The surface that the binder covered on its target, a DUF3077 domain-containing protein from Yersinia, was almost entirely helical. It offered alanines and larger hydrophobic side chains, interspersed with polar and acidic ones. The binder was a 93-residue minibinder that met this surface with its second and third helices and a short strand. Binding was never measured, and all structures and outcomes described here were computed predictions.

Target sequence: MPINQTNAVGKACQLASLLLAINCSDDPVSEFDKANLFDLAIDMSNQIVNYLVSVEASQGETSHV

Starting binder sequence: SEEEKEEIRRLLREKRRLVEAVEVESEESKSAKRVLLALIEQQEKNVDKEPPDVEVTLNGRRITLAELSKVFAYLAIKTVEIVVRLIKLENAN

The predicted pose of the binder on its target:
Amino acid sequence: MPINQTNAVGKACQLASLLLAINCSDDPVSEFDKANLFDLAIDMSNQIVNYLVSVEASQGETSHV
Amino acid sequence: SEEEKEEIRRLLREKRRLVEAVEVESEESKSAKRVLLALIEQQEKNVDKEPPDVEVTLNGRRITLAELSKVFAYLAIKTVEIVVRLIKLENAN
């Protein structure tokens, strides 16, 4: 689902929760799974950053100061 | 690299202050603030850990769990910044 004003904070909270969950696992198998989940976290972070850039551009907060 | 660990600790302290100062109104923002503080605390604990001497594959590259842990710390720090910016944008509406 695309990130918008109504779900952006929720998506960001999901990203933070994902990172928290990744680091709580102690199993050796989960260490290898952490790399895959980390890739997912990067992808989520990029989507959120793209949303922030678009909002700031429309509000004149990016580079216009 | 003890110097790199110290830099991560410094960044975590800075981000903790940022999170503690952010105003939260919605239930989503309140939940995000709690999760961010927990994430910071987790990363503060993880800085001192010695991960197993194991390699994993990340984006087609072989890296150690120690290297992955450092990348996690920097991503966590960036995530805190992103979430705070989103909360501030929501508050401005």
């Amino acid at each position: 689902m695309p990130i918008n004003q109504t779900n952006a904070v929720g998506k960001a909270c999901q990203l933070a929760s994902l990172l928290l969950a990744i680091n709580c696992s102690d199993d050796p198998v989960s260490e290898f799974d952490k790399a895959n989940l980390f890739d997912l976290a990067i992808d989520m972070s990029n989507q959120i950053v793209n949303y922030l850039v678009s909002v700031e551009a429309s509000q004149g907060e990016t580079s216009h100061v | 690299s003890e110097e790199e660990k110290e830099e991560i600790r410094r960044l975590l302290r800075e981000k903790r202050r940022l999170v503690e100062a952010v105003e939260v109104e919605s239930e989503e923002s309140k939940s995000a603030k709690r999760v961010l503080l927990a994430l910071i605390e987790q990363q503060e604990k993880n800085v001192d850990k010695e991960p197993p001497d194991v390699e994993v594959t990340l984006n087609g590259r072989r890296i150690t769990l120690a290297e992955l842990s450092k990348v996690f710390a920097y991503l966590a720090i960036k995530t805190v910044e992103i979430v705070v910016r989103l909360i501030k944008l929501e508050n401005a509406n």

The first candidate carried the binder mutations Ser31→His/Phe72→Gly. Ser31, on the second helix, had grazed target Cys13, while Phe72, on the third, had rested against target Leu19, Ile22 and Phe38. Predicted binding was stronger, and the candidate became the running best. His31 and Gly72 made only marginal contact, but binder Gln42, Leu68 and Leu75 now reached target Cys24, Ala35 and Ile42, respectively, while some contacts with target Phe38 lapsed. Removing the ring may have let the helices settle differently, although neither mutation could be credited alone.

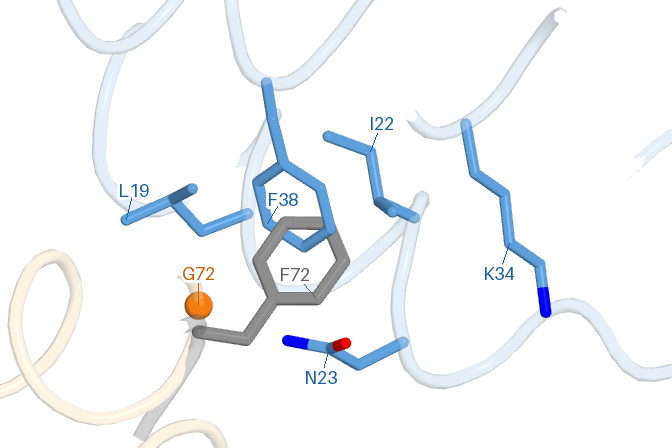
Phe72→Gly beside target Leu19, Ile22, Asn23, Lys34 and Phe38, with the old side chain in gray, the new one in orange and target residues in blue. Dashes in these pictures mark polar contacts in a single prediction; a bond that most other predictions lack is treated as absent in the text.

Gly72→Val then replaced the new glycine, which lay just within reach of target Phe38. This mutation was predicted to impair binding, and glycine was kept. Binder Val72 and Val71 both met Phe38, but Gln42 lost a hydrogen bond to the backbone of target Asn23 and its contact with Cys24. A bulkier residue here probably held the neighboring surfaces apart.

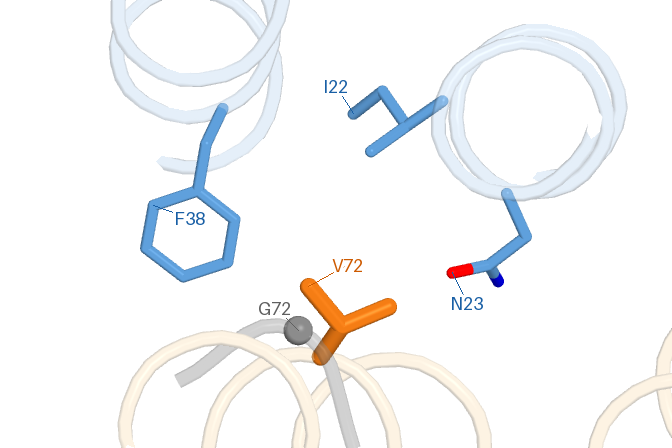
Gly72→Val with target Ile22, Asn23 and Phe38.

Lys78→Arg/Leu89→Phe altered the third helix, where the lysine had hydrogen-bonded to target Ser45 and Asn46 and the leucine had touched target Val55. Predicted binding was essentially unchanged, and the running best stood. Arg78 kept the hydrogen bonds, and Phe89 extended from Val55 to target Gln59, so both seemed to do much the same work as their predecessors.

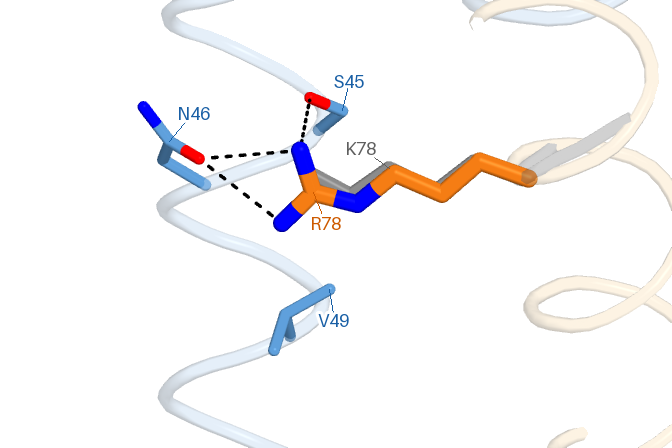
Lys78→Arg with target Ser45, Asn46 and Val49.

Val83→Thr exchanged a methyl group for a hydroxyl at a third-helix position facing target Ala12. By the model, this candidate was more likely to bind, and it became the running best. Thr83 still lay against Ala12; binder His31 and Ile87 gained contact with target Cys13 and Val9, while Ile82 left target Val49. Threonine has nearly the shape of valine, so a subtle shift in packing was plausible, but the contacts gave no clear cause.

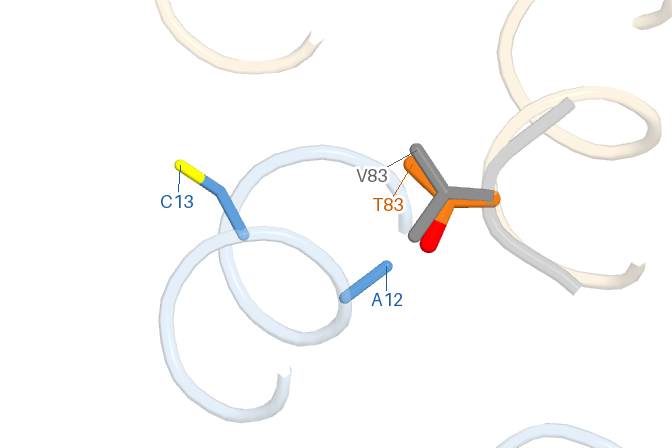
Val83→Thr with target Ala12 and Cys13.

In Asn46→Gln/Ala73→Val, the second-helix asparagine had only brushed target Asn23, and the third-helix alanine had made no consistent contact with the target. The pair left predicted binding about where it was and was not retained. The longer Gln46 reached Asn23, Val73 stayed out of the interface, and binder Glu90 lost target Val9. An added contact between polar side chains was apparently worth little here.

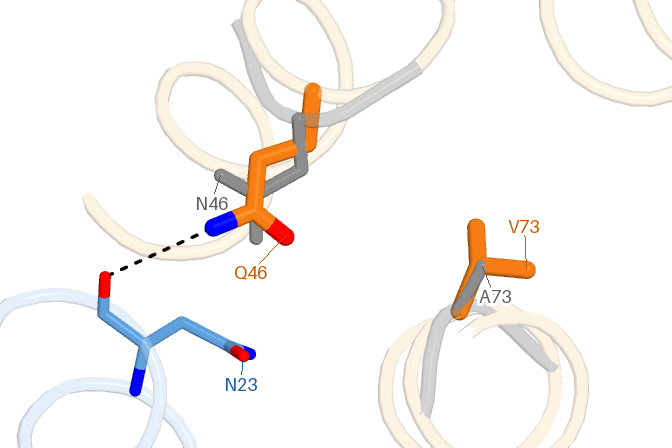
Asn46→Gln/Ala73→Val with target Asn23.

On the binder's strand, Val56→Asn replaced a side chain that lay against target Glu31 and Ala35. The model found this candidate about as likely to bind as the running best, which was kept. Asn56 made only glancing contact with Glu31, and binder Leu68 and Glu90 lost target Lys34 and Val9. The valine's packing therefore appeared dispensable.

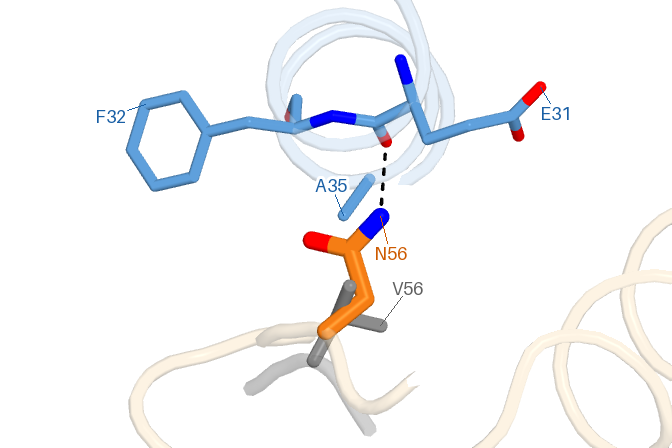
Val56→Asn with target Glu31, Phe32 and Ala35.

Arg85→Gln removed a positive charge from the third helix, where the arginine had touched target Leu52 and formed a salt bridge with target Glu56. Predicted binding hardly moved, and arginine was retained. Gln85 preserved the Leu52 contact without the salt bridge. Exposed ion pairs often contribute little because water solvates the separate charges well, which may have been the case here.

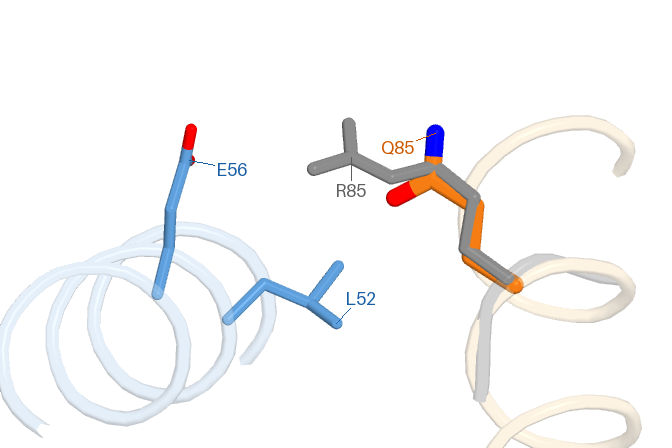
Arg85→Gln with target Leu52 and Glu56.

Leu65→Asn placed a polar amide early in the third helix, where leucine had leaned on target Glu31. The mutation was predicted neither to improve nor to impair binding and was set aside. Asn65 scarcely reached Glu31, and binder Leu68 lost target Lys34. A large hydrophobic group beside the glutamate seemed to offer no net advantage.

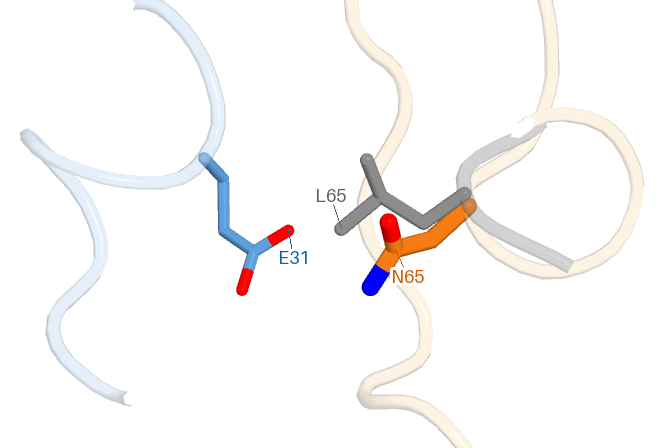
Leu65→Asn with target Glu31.

Ala76→Trp introduced an indole ring at a third-helix position that had been in faint contact with target Leu19. Predicted binding was weaker, so alanine stayed. Despite its size, Trp76 engaged Leu19 no more closely, and no other contact changed. The ring may have been hard to accommodate, though the contacts did not explain the loss.

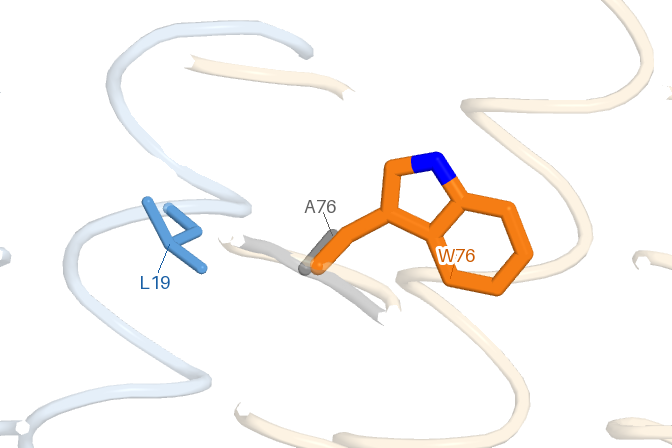
Ala76→Trp with target Leu19.

Leu86→Glu changed a residue late in the third helix that sat among target Ala8, Ile48, Tyr51 and Leu52. The candidate was far less likely to bind, by the model, and was dropped. No reliable bound arrangement emerged, so new contacts could not be assigned. The likely cause was the cost of taking a carboxylate out of water and into a hydrophobic pocket.

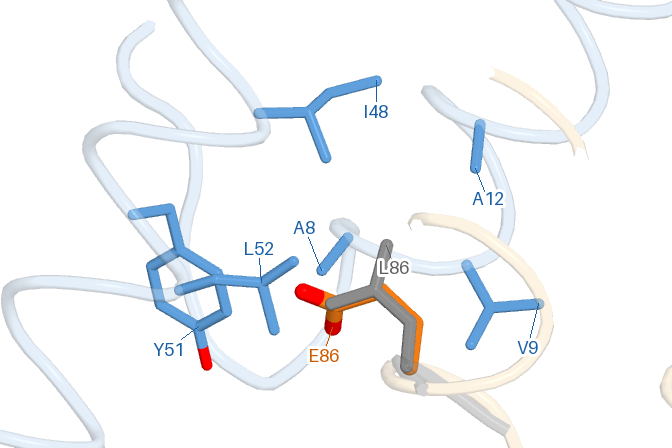
Leu86→Glu, overlaid on the pose of the running best, with target Ala8, Val9, Ala12, Ile48, Tyr51 and Leu52.

Thr83→Tyr/Ile87→Met involved successive turns of the third helix, which had contacted target Ala12 and Val9, respectively. Predicted binding remained comparable, and neither mutation was carried forward. Met87 kept Val9, whereas Tyr83 had no lasting contact with the target. Gains elsewhere, such as binder Leu36 meeting target Ala16, may have offset losses such as that between binder Leu86 and target Ile48.

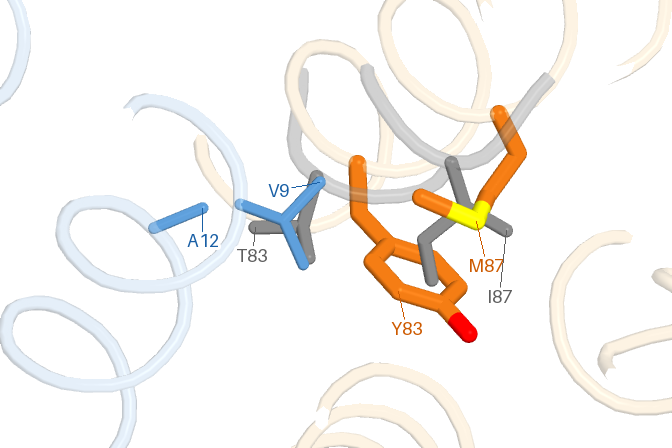
Thr83→Tyr/Ile87→Met with target Val9 and Ala12.

Gln42→Glu/Arg85→Gln made the binder more negative. Gln42, on the second helix, had lain against target Leu20 and Asn23, and Arg85 against target Leu52 and Glu56. There was no appreciable change in predicted binding, and the running best stood. Glu42 kept Leu20 and traded Asn23 for target Cys24, while Gln85 touched Leu52. Once again the salt bridge appeared unnecessary.

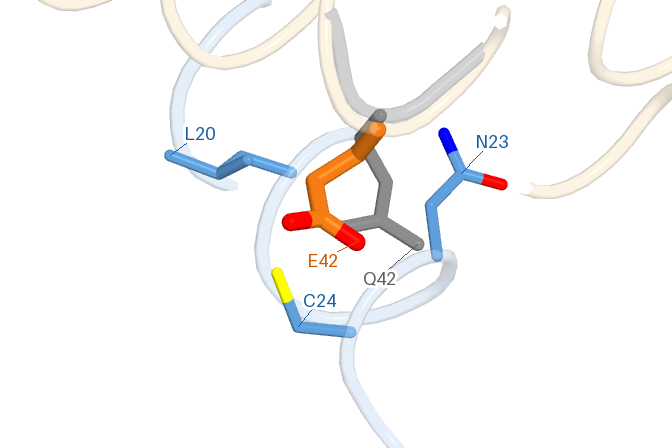
Gln42→Glu with target Leu20, Asn23 and Cys24.

Ile82→Leu moved the branch point of a third-helix side chain that contacted target Ser45, Ile48 and Leu52. By the model, binding was about equally likely, and isoleucine was kept. Leu82 exchanged Leu52 for target Val49, and binder Lys78 lost its hydrogen bond to target Asn46. The site seemed to accept either aliphatic shape.

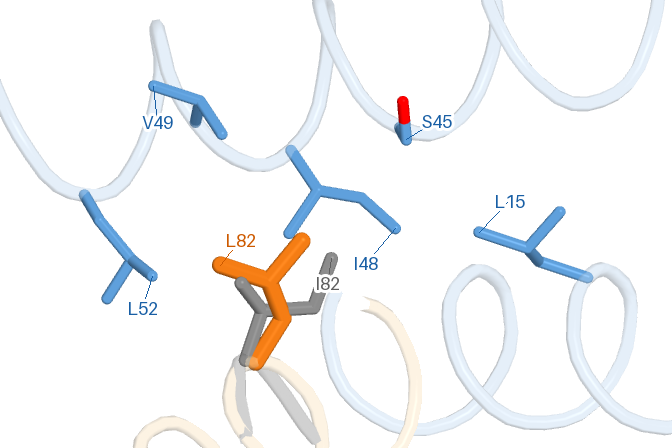
Ile82→Leu with target Leu15, Ser45, Ile48, Val49 and Leu52.

Leu65→Ala shortened the binder side chain resting on target Glu31 to a methyl group. The mutation was predicted to improve binding and entered the running best. Ala65 still touched Glu31, which binder Pro52, in a loop, now also reached, while His31 drew away from target Cys13. Since asparagine had made no difference, the gain probably owed something to alanine itself, whose small size could admit the loop and whose backbone favors a helix.

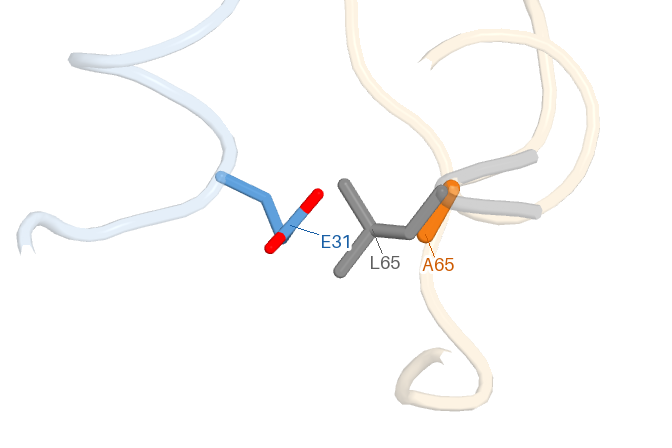
Leu65→Ala with target Glu31.

Leu86→Glu was also made in the design carrying Ala65, where the leucine still contacted target Ala8, Ile48, Tyr51 and Leu52. Predicted binding was weaker, and leucine was retained. This time the glutamate was modelled in the pocket, touching the same residues as well as target Val9. Occupying the site apparently did not make up for burying a charge there.

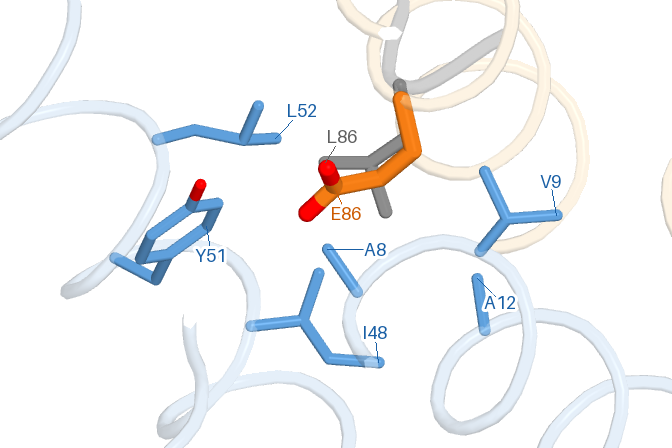
Leu86→Glu with target Ala8, Val9, Ala12, Ile48, Tyr51 and Leu52.

His31→Tyr/Leu86→Ile replaced the histidine that skimmed target Cys13 and the leucine in that same pocket. Predicted binding was similar to that of the running best, which remained in place. Tyr31 settled against Cys13, and Ile86 kept target Ala8, Ile48 and Leu52 while exchanging Tyr51 for Val9. This suggested that hydrophobic character mattered more than exact shape at position 86, although the mutations were not separated.

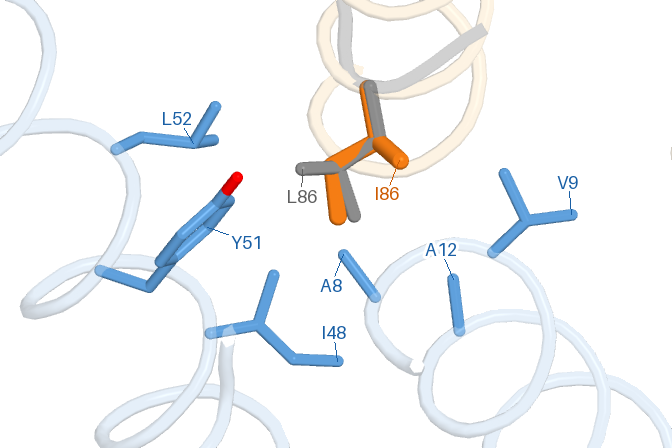
Leu86→Ile with target Ala8, Val9, Ala12, Ile48, Tyr51 and Leu52.

The best design overall carried Ser31→His/Leu65→Ala/Phe72→Gly/Val83→Thr. Its predicted binding was much stronger than that of the starting design, and its interface was modelled with confidence.

Final binder sequence: SEEEKEEIRRLLREKRRLVEAVEVESEESKHAKRVLLALIEQQEKNVDKEPPDVEVTLNGRRITAAELSKVGAYLAIKTVEITVRLIKLENAN

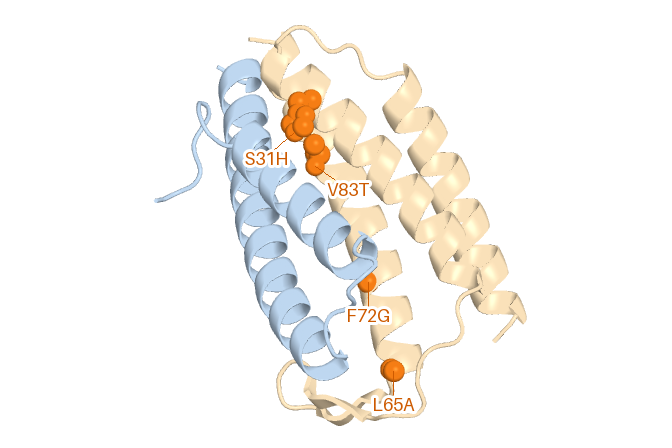
The whole final complex, with the target in pale blue, the binder in pale orange and the side chains that differ from the start as orange spheres.

Taken together, the predictions favored a binder that laid aliphatic side chains along the target's helices. The clearest preference was for a hydrophobic residue at binder position 86, facing target Ala8, Ile48, Tyr51 and Leu52, with leucine or isoleucine serving nearby at 82. Binder Val35, Leu39, Leu75 and Thr79 covered the region around target Ala16 and Leu19, and Leu58 and Leu68 covered target Phe38, although none of these was varied. Small residues were favored elsewhere: alanine at 65, glycine over valine at 72, and alanine over tryptophan at 76. Threonine was preferred to valine at 83.

Either lysine or arginine at binder position 78 supplied hydrogen bonds to target Ser45 and Asn46, while positions 42, 46, 56, 85 and 89 tolerated the substitutions tried, including loss of the salt bridge to target Glu56. What the predictions disfavored was added bulk at 72 or 76 and, most strongly, a negative charge at 86.